# Designing a minibinder for a GreA/GreB family elongation factor

The target is the GreA/GreB family elongation factor from Dokdonella immobilis.

Target sequence: MKKKPEITLSRVDAERLERMLESPDYKSFPGRRELEEEIARARIVEPTQVPASVVTMNSSVRFRIASSGSTFSLTLVYPRDAGRSSDTISILAPVGSALLGLSEGDEIAWPAPGGGMLNVEIVEVTYQPERSGDFAA

Starting binder sequence: SKGTWDKIVDEIYDEKDDEGLEKLVETLKFFDLKTIQIIEKMLLEKYKEKGKKPDPKQLEVVRKAARLYLASQ

The two are predicted to dock like this:
């Protein structure tokens, strides 16, 4: 079993995620404990210092689910923005939590609802707000 | 080209084999309840567009994924 990669978070994303997790609206969802653990161990950097290959909040990412070979292209969003287009996925979703802070080429195993592990590989970050200068996103 | 949810809906609609349907349940477990509900709505609309009665086995894919999500909270 591969060692978990260190994730990278912008300070802005880390602060917003911490506030989200404190909200009574988001006290319970599958993978909450795992997401808290990932944020707690993350390398925190300023938005201008985030490498372009990193999946940040509001990034568009192409990724593969290793067990099925399926490839998806989705934009990782906060819960309030989910459903605004057909290609958004909430940070509350298991796959959303698993993607956060990984770089292109990274793999992670993440617990699935109902048991088992999700094995996800980042293929490409196709849009990253930090690279485009959209730090207010 | 089709969006990701459209592709998933097409996969469910075209799948007739029980093993294939179970694999689709395993894929849908990765998503949150809101997303699973959107996919169900889109699948129901596809039956209407095609003039077809909803297939209970295909609908069970989305409904089982939702039940697994809810049971894990």
């Amino acid at each position: 079993m591969k060692k978990k990669p260190e994730i990278t978070l912008s300070r802005v994303d880390a602060e917003r995620l911490e506030r989200m997790l404190e909200s009574p609206d988001y006290k319970s969802f599958p993978g909450r404990r795992e997401l808290e653990e990932e944020i707690a161990r993350a390398r925190i950097v300023e938005p201008t210092q985030v490498p372009a290959s990193v999946v940040t909040m509001n990034s568009s990412v192409r990724f593969r689910i290793a067990s099925s070979g399926s490839t998806f292209s989705l934009t990782l969003v906060y819960p309030r923005d989910a459903g605004r287009s057909s290609d958004t996925i909430s940070i509350l979703a298991p796959v959303g939590s698993a993607l956060l802070g990984l770089s292109e080429g990274d793999e992670i195993a993440w617990p699935a609802p109902g048991g088992g592990m999700l094995n996800v590989e980042i293929v490409e970050v196709t849009y990253q707000p930090e690279r485009s200068g959209d730090f207010a996103a | 080209s089709k969006g990701t949810w459209d592709k998933i809906v097409d996969e469910i609609y075209d799948e007739k084999d029980d093993e294939g349907l179970e694999k689709l349940v395993e894929t849908l477990k990765f998503f949150d309840l809101k997303t699973i509900q959107i996919i169900e709505k889109m699948l129901l609309e596809k039956y209407k567009e095609k003039g077809k009665k909803p297939d209970p086995k295909q609908l069970e894919v989305v409904r089982k994924a939702a039940r697994l999500y809810l049971a894990s909270q």

All structures and binding effects here are computed, not measured.

## 1. L68H

Binder L68, in helix 4, only grazes target P113 and G114. What does a change to histidine do to affinity?

Prediction: Leaves it about the same, so the starting design remains the baseline. H68 sits more closely against both loop residues, while binder K34 loses its hydrogen bond to the backbone of target A82. The gain and loss may offset each other.

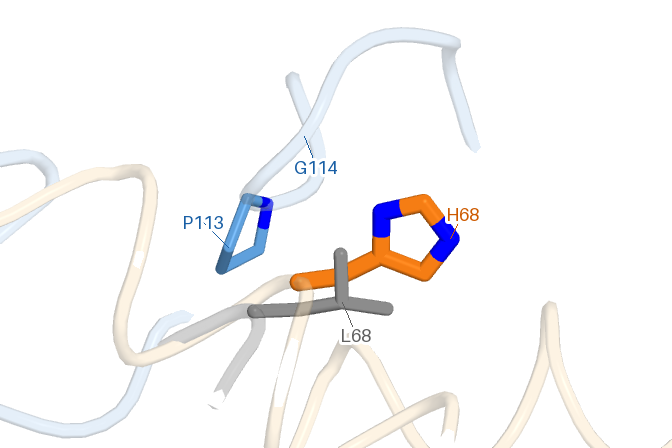
L68H beside target P113 and G114, with the old side chain gray, the new one orange and target residues blue. Throughout, dashed lines are the polar contacts of just the one model drawn; the discussion ignores those that don't recur across predictions.

## 2. Y69T

Next along helix 4, binder Y69 rests on target P30. How does threonine here affect binding strength?

Prediction: Binding strength is essentially unaffected, and the baseline stays. T69 only brushes target P30 and P113, which suggests that the ring's contact with proline contributes little in this design.

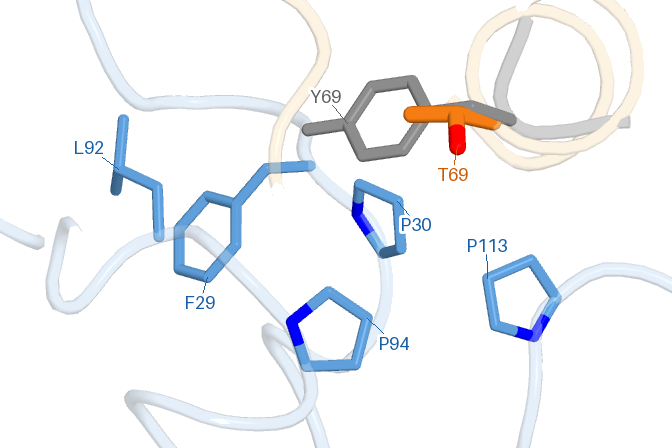
Y69T with target F29, P30, L92, P94 and P113.

## 3. S72F

Binder S72, near the end of helix 4, lies against target P30 and P113. Is binding up, down or flat with phenylalanine in its place?

Prediction: Flat, and serine stays. The new ring touches target F29 and P30 but leaves P113, apparently exchanging one patch of surface for another of similar value.

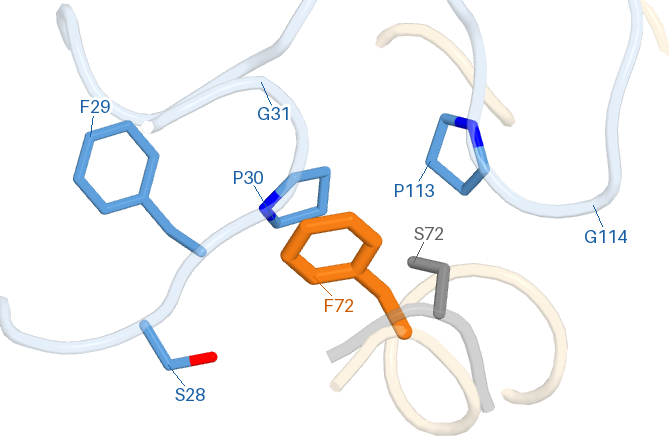
S72F with target F29, P30, P113 and their neighbors.

## 4. F30G

In helix 2, binder F30 nestles against target I65, V95 and L118, and its backbone hydrogen-bonds to that of V95. Does glycine here strengthen or weaken the complex?

Prediction: Weakens it, so the change is dropped. The mutant cannot be placed reliably on the target. Removing the side chain probably leaves a hydrophobic patch uncovered, and glycine's flexibility may also loosen the helix.

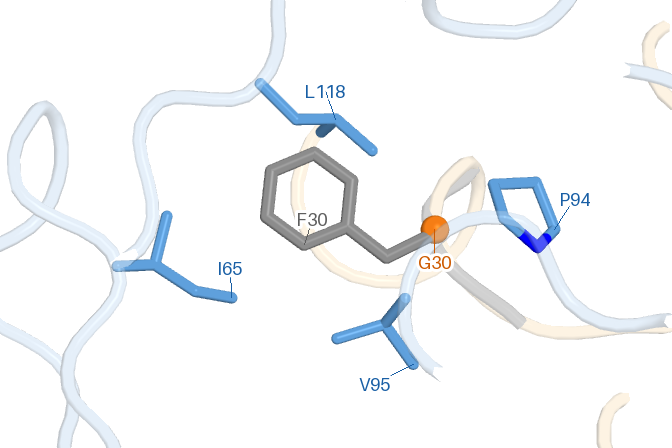
F30G laid onto the baseline's pose, with target I65, P94, V95 and L118.

## 5. W5Y

Binder W5, in helix 1, contacts target L74 and S86 and hydrogen-bonds to the S86 backbone. Does the tyrosine mutant show enhanced affinity over the baseline?

Prediction: Yes, enhanced, and W5Y joins the baseline. Y5 still touches S86 but bonds to the backbone of target T88 instead. Binder F31 trades target V95 for L74, and binder D32 reaches target S90. The smaller ring may let this region settle more comfortably, so the benefit need not come from the new bond.

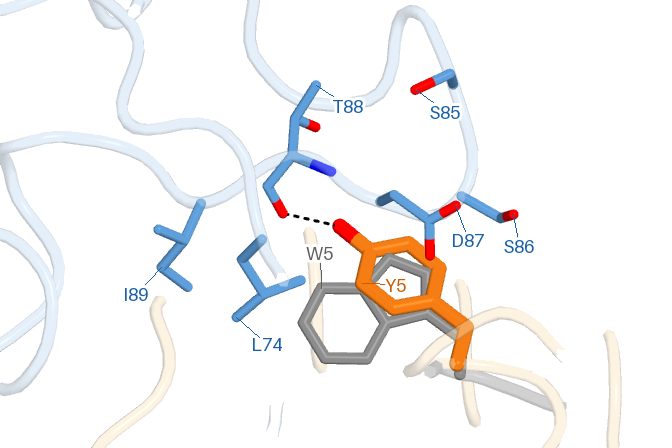
W5Y with target L74 and the stretch from S85 to I89.

## 6. Y5M

Binder Y5 now leans on target S86 and bonds to the T88 backbone. What happens to affinity when it becomes methionine?

Prediction: It hardly moves, and tyrosine stays. M5 just skims target D87 and T88, and binder F31 and D32 revert to their earlier contacts. Meanwhile, binder K7 bonds to the backbone of target T71, and binder K29 meets target A112. These additions may compensate, making the T88 bond dispensable.

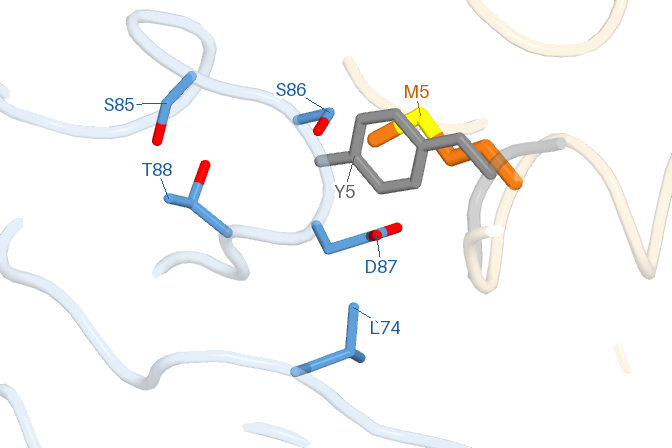
Y5M with target L74, S86, D87 and T88.

## 7. I8M

Binder I8, in helix 1, touches F72 on a target strand. What impact does methionine here have on binding strength?

Prediction: No clear impact, so I8 is kept. M8 touches the same ring, which seems to accept either hydrophobic side chain. Binder Y69 gains a hydrogen bond to the backbone of target L92, without evident benefit.

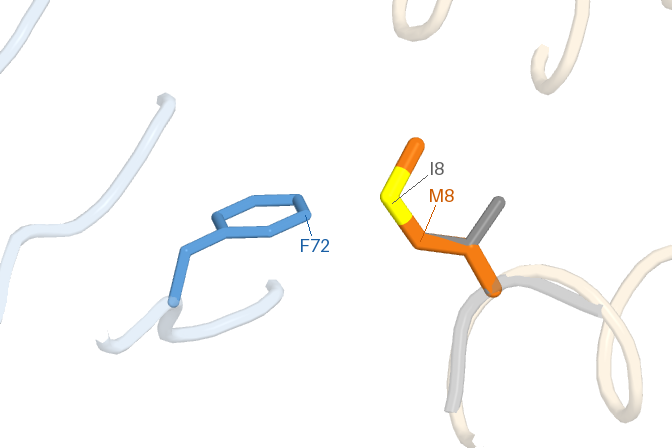
I8M beside target F72.

## 8. T4N

Binder T4, in helix 1, sits against target F72 and L74. It hydrogen-bonds to the backbone of target S73, and its own backbone bonds to target D87. With asparagine here, does binding go up, go down or stay flat?

Prediction: Down, and threonine remains. N4 keeps the F72, L74 and S73 contacts but loses the bond to D87. Threonine's branched shape may hold the start of the helix where that bond can form.

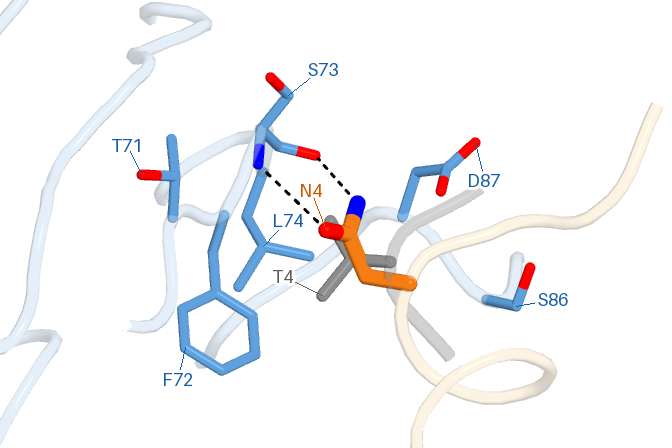
T4N with target F72, S73, L74 and D87.

## 9. L68H

In the baseline carrying W5Y, binder L68 makes only glancing contact with target P113. Does histidine strengthen or weaken the complex in this setting?

Prediction: It does neither, and leucine stays. H68 again settles against target P113 and G114, while binder D32 loses target S90. Closer contact with this loop seems to bring little on balance.

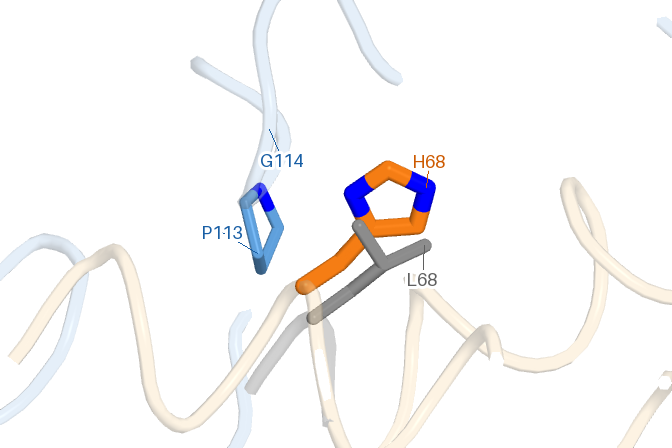
L68H in the W5Y background, beside target P113 and G114.

## 10. L68Y

The same binder leucine, at the fringe of target P113, now becomes tyrosine. Is this mutant's affinity enhanced over the baseline?

Prediction: No, comparable, so the baseline holds. Y68 lies against target P113 and G114 with no contacts lost elsewhere. Since neither ring helps, covering this spot is probably worth little.

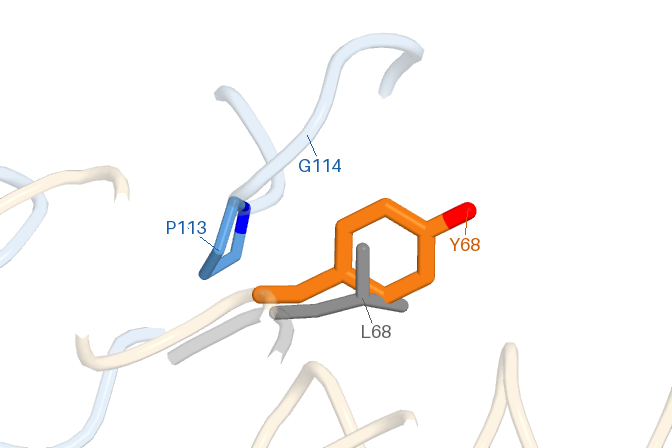
L68Y beside target P113 and G114.

## 11. S72D

Binder S72 still contacts target P30 and P113. What does a negatively charged aspartate here do to affinity?

Prediction: Leaves it much as it is, and serine is retained. The aspartate keeps both prolines and hydrogen-bonds to the backbone of target G114, while binder Y69 bonds to that of target L92. The new bonds may only repay the cost of pulling polar groups away from water.

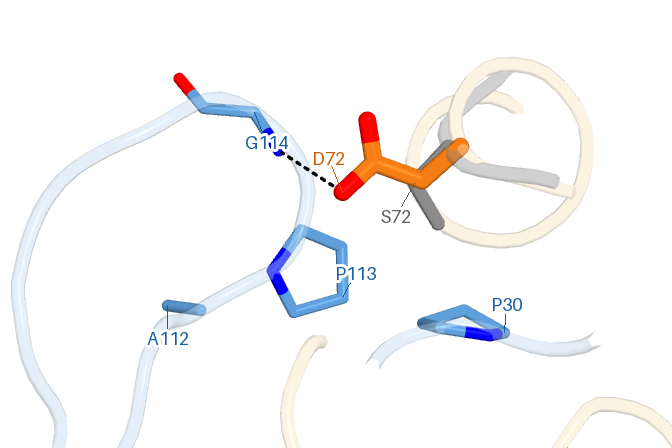
S72D with target P30, A112, P113 and G114.

## 12. Y5A

Binder Y5, which touches target S86 and bonds to the T88 backbone, becomes alanine. How does binding strength respond?

Prediction: It decreases, so Y5 stays. A5 scarcely reaches S86, binder D32 loses target S90, and binder S72 loses target P30. New contacts from binder K7, E11 and K29 to target T71, S70 and A112, respectively, do not make up the difference. Position 5 may need some bulk, though the contacts do not fully explain why methionine, also loosely engaged, fares better.

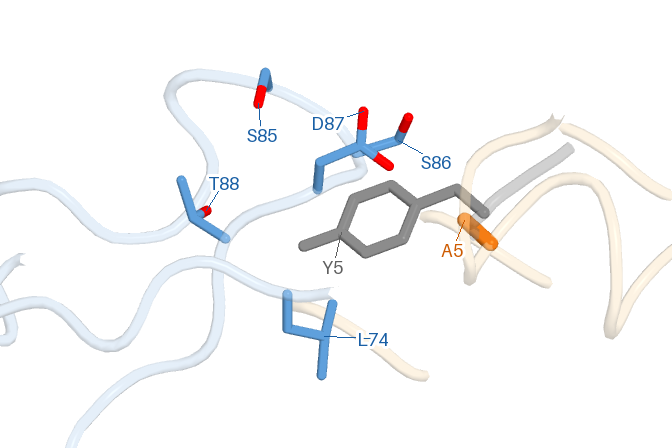
Y5A with target L74, S86, D87 and T88.

## 13. F30I

In the current baseline, binder F30 lies against target A112, P113 and L118, with its backbone bonded to that of target V95. Up, down or flat: where does isoleucine take binding?

Prediction: Up by a large margin, and F30I joins W5Y in the baseline. I30 keeps the backbone bond and fits among target F63, I65, F72 and V95. A compact, branched side chain seems to enter this hydrophobic pocket better than a broad ring, while supplying the bulk glycine lacks.

Other contacts shift too, and may contribute. Binder T4 gains a hydrogen bond to target D87, binder D32 reaches target L92, and binder Y69 bonds to the L92 backbone. Binder T4 and I8 leave target F72, and T4 gives up its bond to target S73.

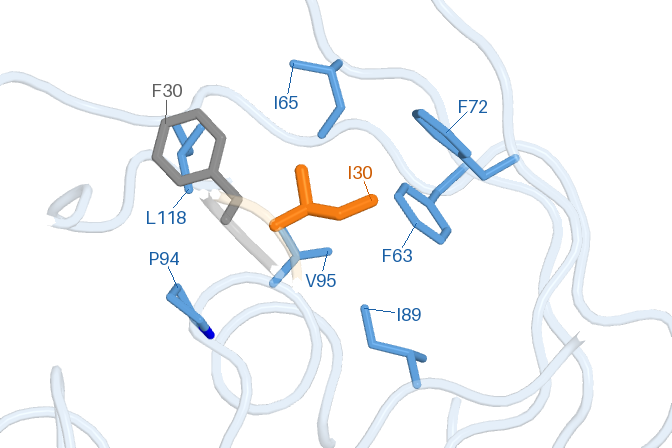
F30I with target F63, I65, F72, V95 and L118.

## 14. D32E

Binder D32, in the loop after helix 2, fits against target S90, L92 and A93. Does glutamate strengthen or weaken the complex?

Prediction: Weakens it, and aspartate is kept. E32 touches the same residues. Binder S72 loses a hydrogen bond that this baseline makes to the backbone of target G114, while binder T4 regains its bond to target S73. With the charge unchanged, the extra length may nudge the binder out of position, but the local contacts show no clear cause.

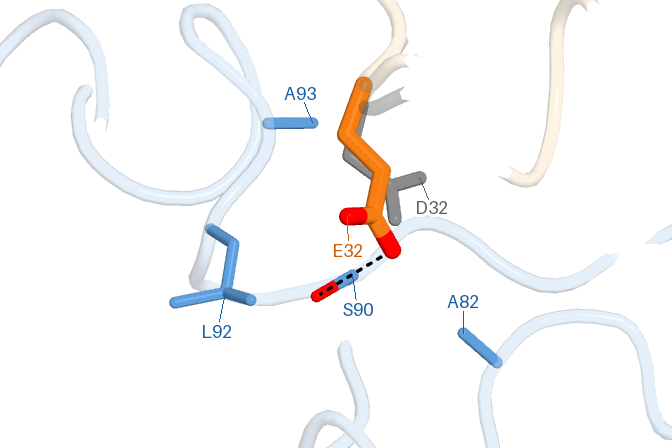
D32E with target A82, S90, L92 and A93.

## 15. Y69H

Binder Y69 now rests on target P30 and P94 and bonds to the L92 backbone. Does the histidine mutant have higher affinity than the baseline?

Prediction: No, lower, so tyrosine stays. H69 exchanges those contacts for target P113, and binder K34 no longer presses against target A82. Histidine is probably too short to span the same site. Threonine's earlier tolerance may reflect a design in which Y69 touches only P30 and has less to lose.

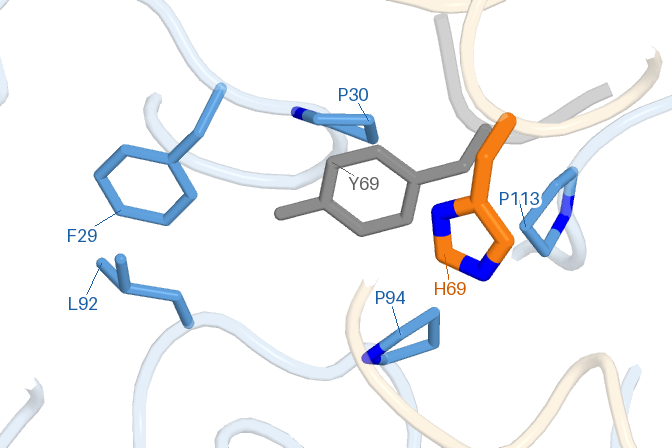
Y69H with target P30, L92, P94 and P113.

## 16. F31A

Binder F31, in the loop just after I30, contacts L74 and I89 on the target's strands. What does alanine here do to affinity?

Prediction: Lowers it sharply, and F31 is retained. No dependable bound arrangement emerges, so there are no new contacts to read. A methyl group presumably cannot cover the hydrophobic surface that the ring buries.

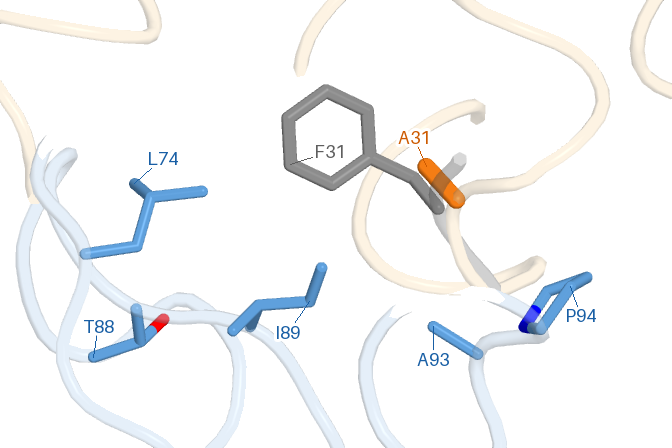
F31A laid onto the baseline's pose, with target L74, T88, I89, A93 and P94.

## 17. Y69E

Binder Y69, with its ring on target P30 and P94 and its bond to the L92 backbone, becomes glutamate. What is the effect on binding strength?

Prediction: It decreases greatly, and the baseline stands. E69 keeps only P30. Binder D32 loses target L92, and binder S72 loses its bond to target G114. A carboxylate is likely a poor neighbor for nonpolar prolines, and it cannot donate a hydrogen bond to a backbone carbonyl as tyrosine can.

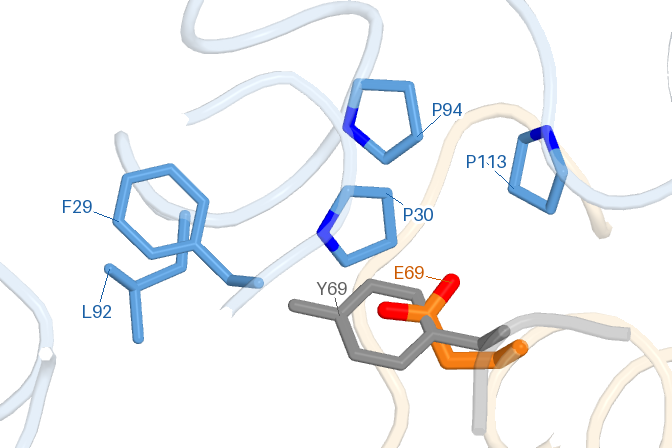
Y69E with target F29, P30, L92, P94 and P113.

## What this target wants from a binder

The best design carries W5Y and F30I, and is predicted to bind far better than the start, with a confidently modelled interface.

Final binder sequence: SKGTYDKIVDEIYDEKDDEGLEKLVETLKIFDLKTIQIIEKMLLEKYKEKGKKPDPKQLEVVRKAARLYLASQ

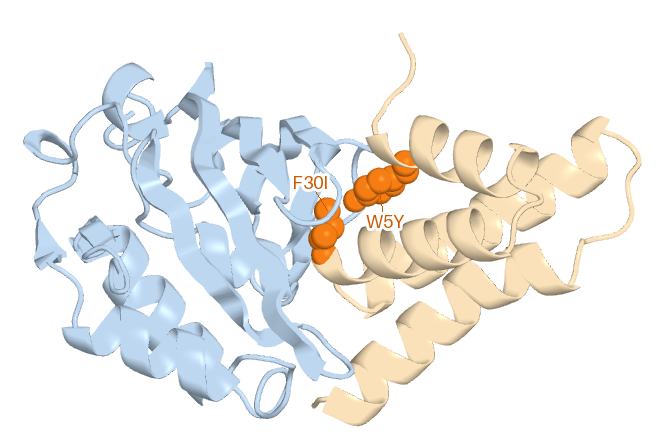
The whole final complex, with the target pale blue, the binder pale orange and the side chains changed by W5Y and F30I as orange spheres.

The predictions favor a hydrophobic pair at the heart of the interface. Binder position 30 does best with a branched isoleucine among target F63, I65, F72 and V95, and position 31 with a phenylalanine over target L74 and I89. Stripping back either side chain is disfavored.

Around that pair, they favor binder T4 bonding to target D87, a sizable but not oversized residue such as tyrosine or methionine at position 5, and aspartate over glutamate at 32. With both changes in place, binder Y69 is preferred against target P30, P94 and L92. Asparagine at 4, alanine at 5, and histidine or especially glutamate at 69 are best avoided.

Binder positions 8, 68 and 72 tolerate the changes tried but offer no predicted gain, even where contacts are added. The largest computed reward appears to come from matching side-chain shape to the target's hydrophobic pocket.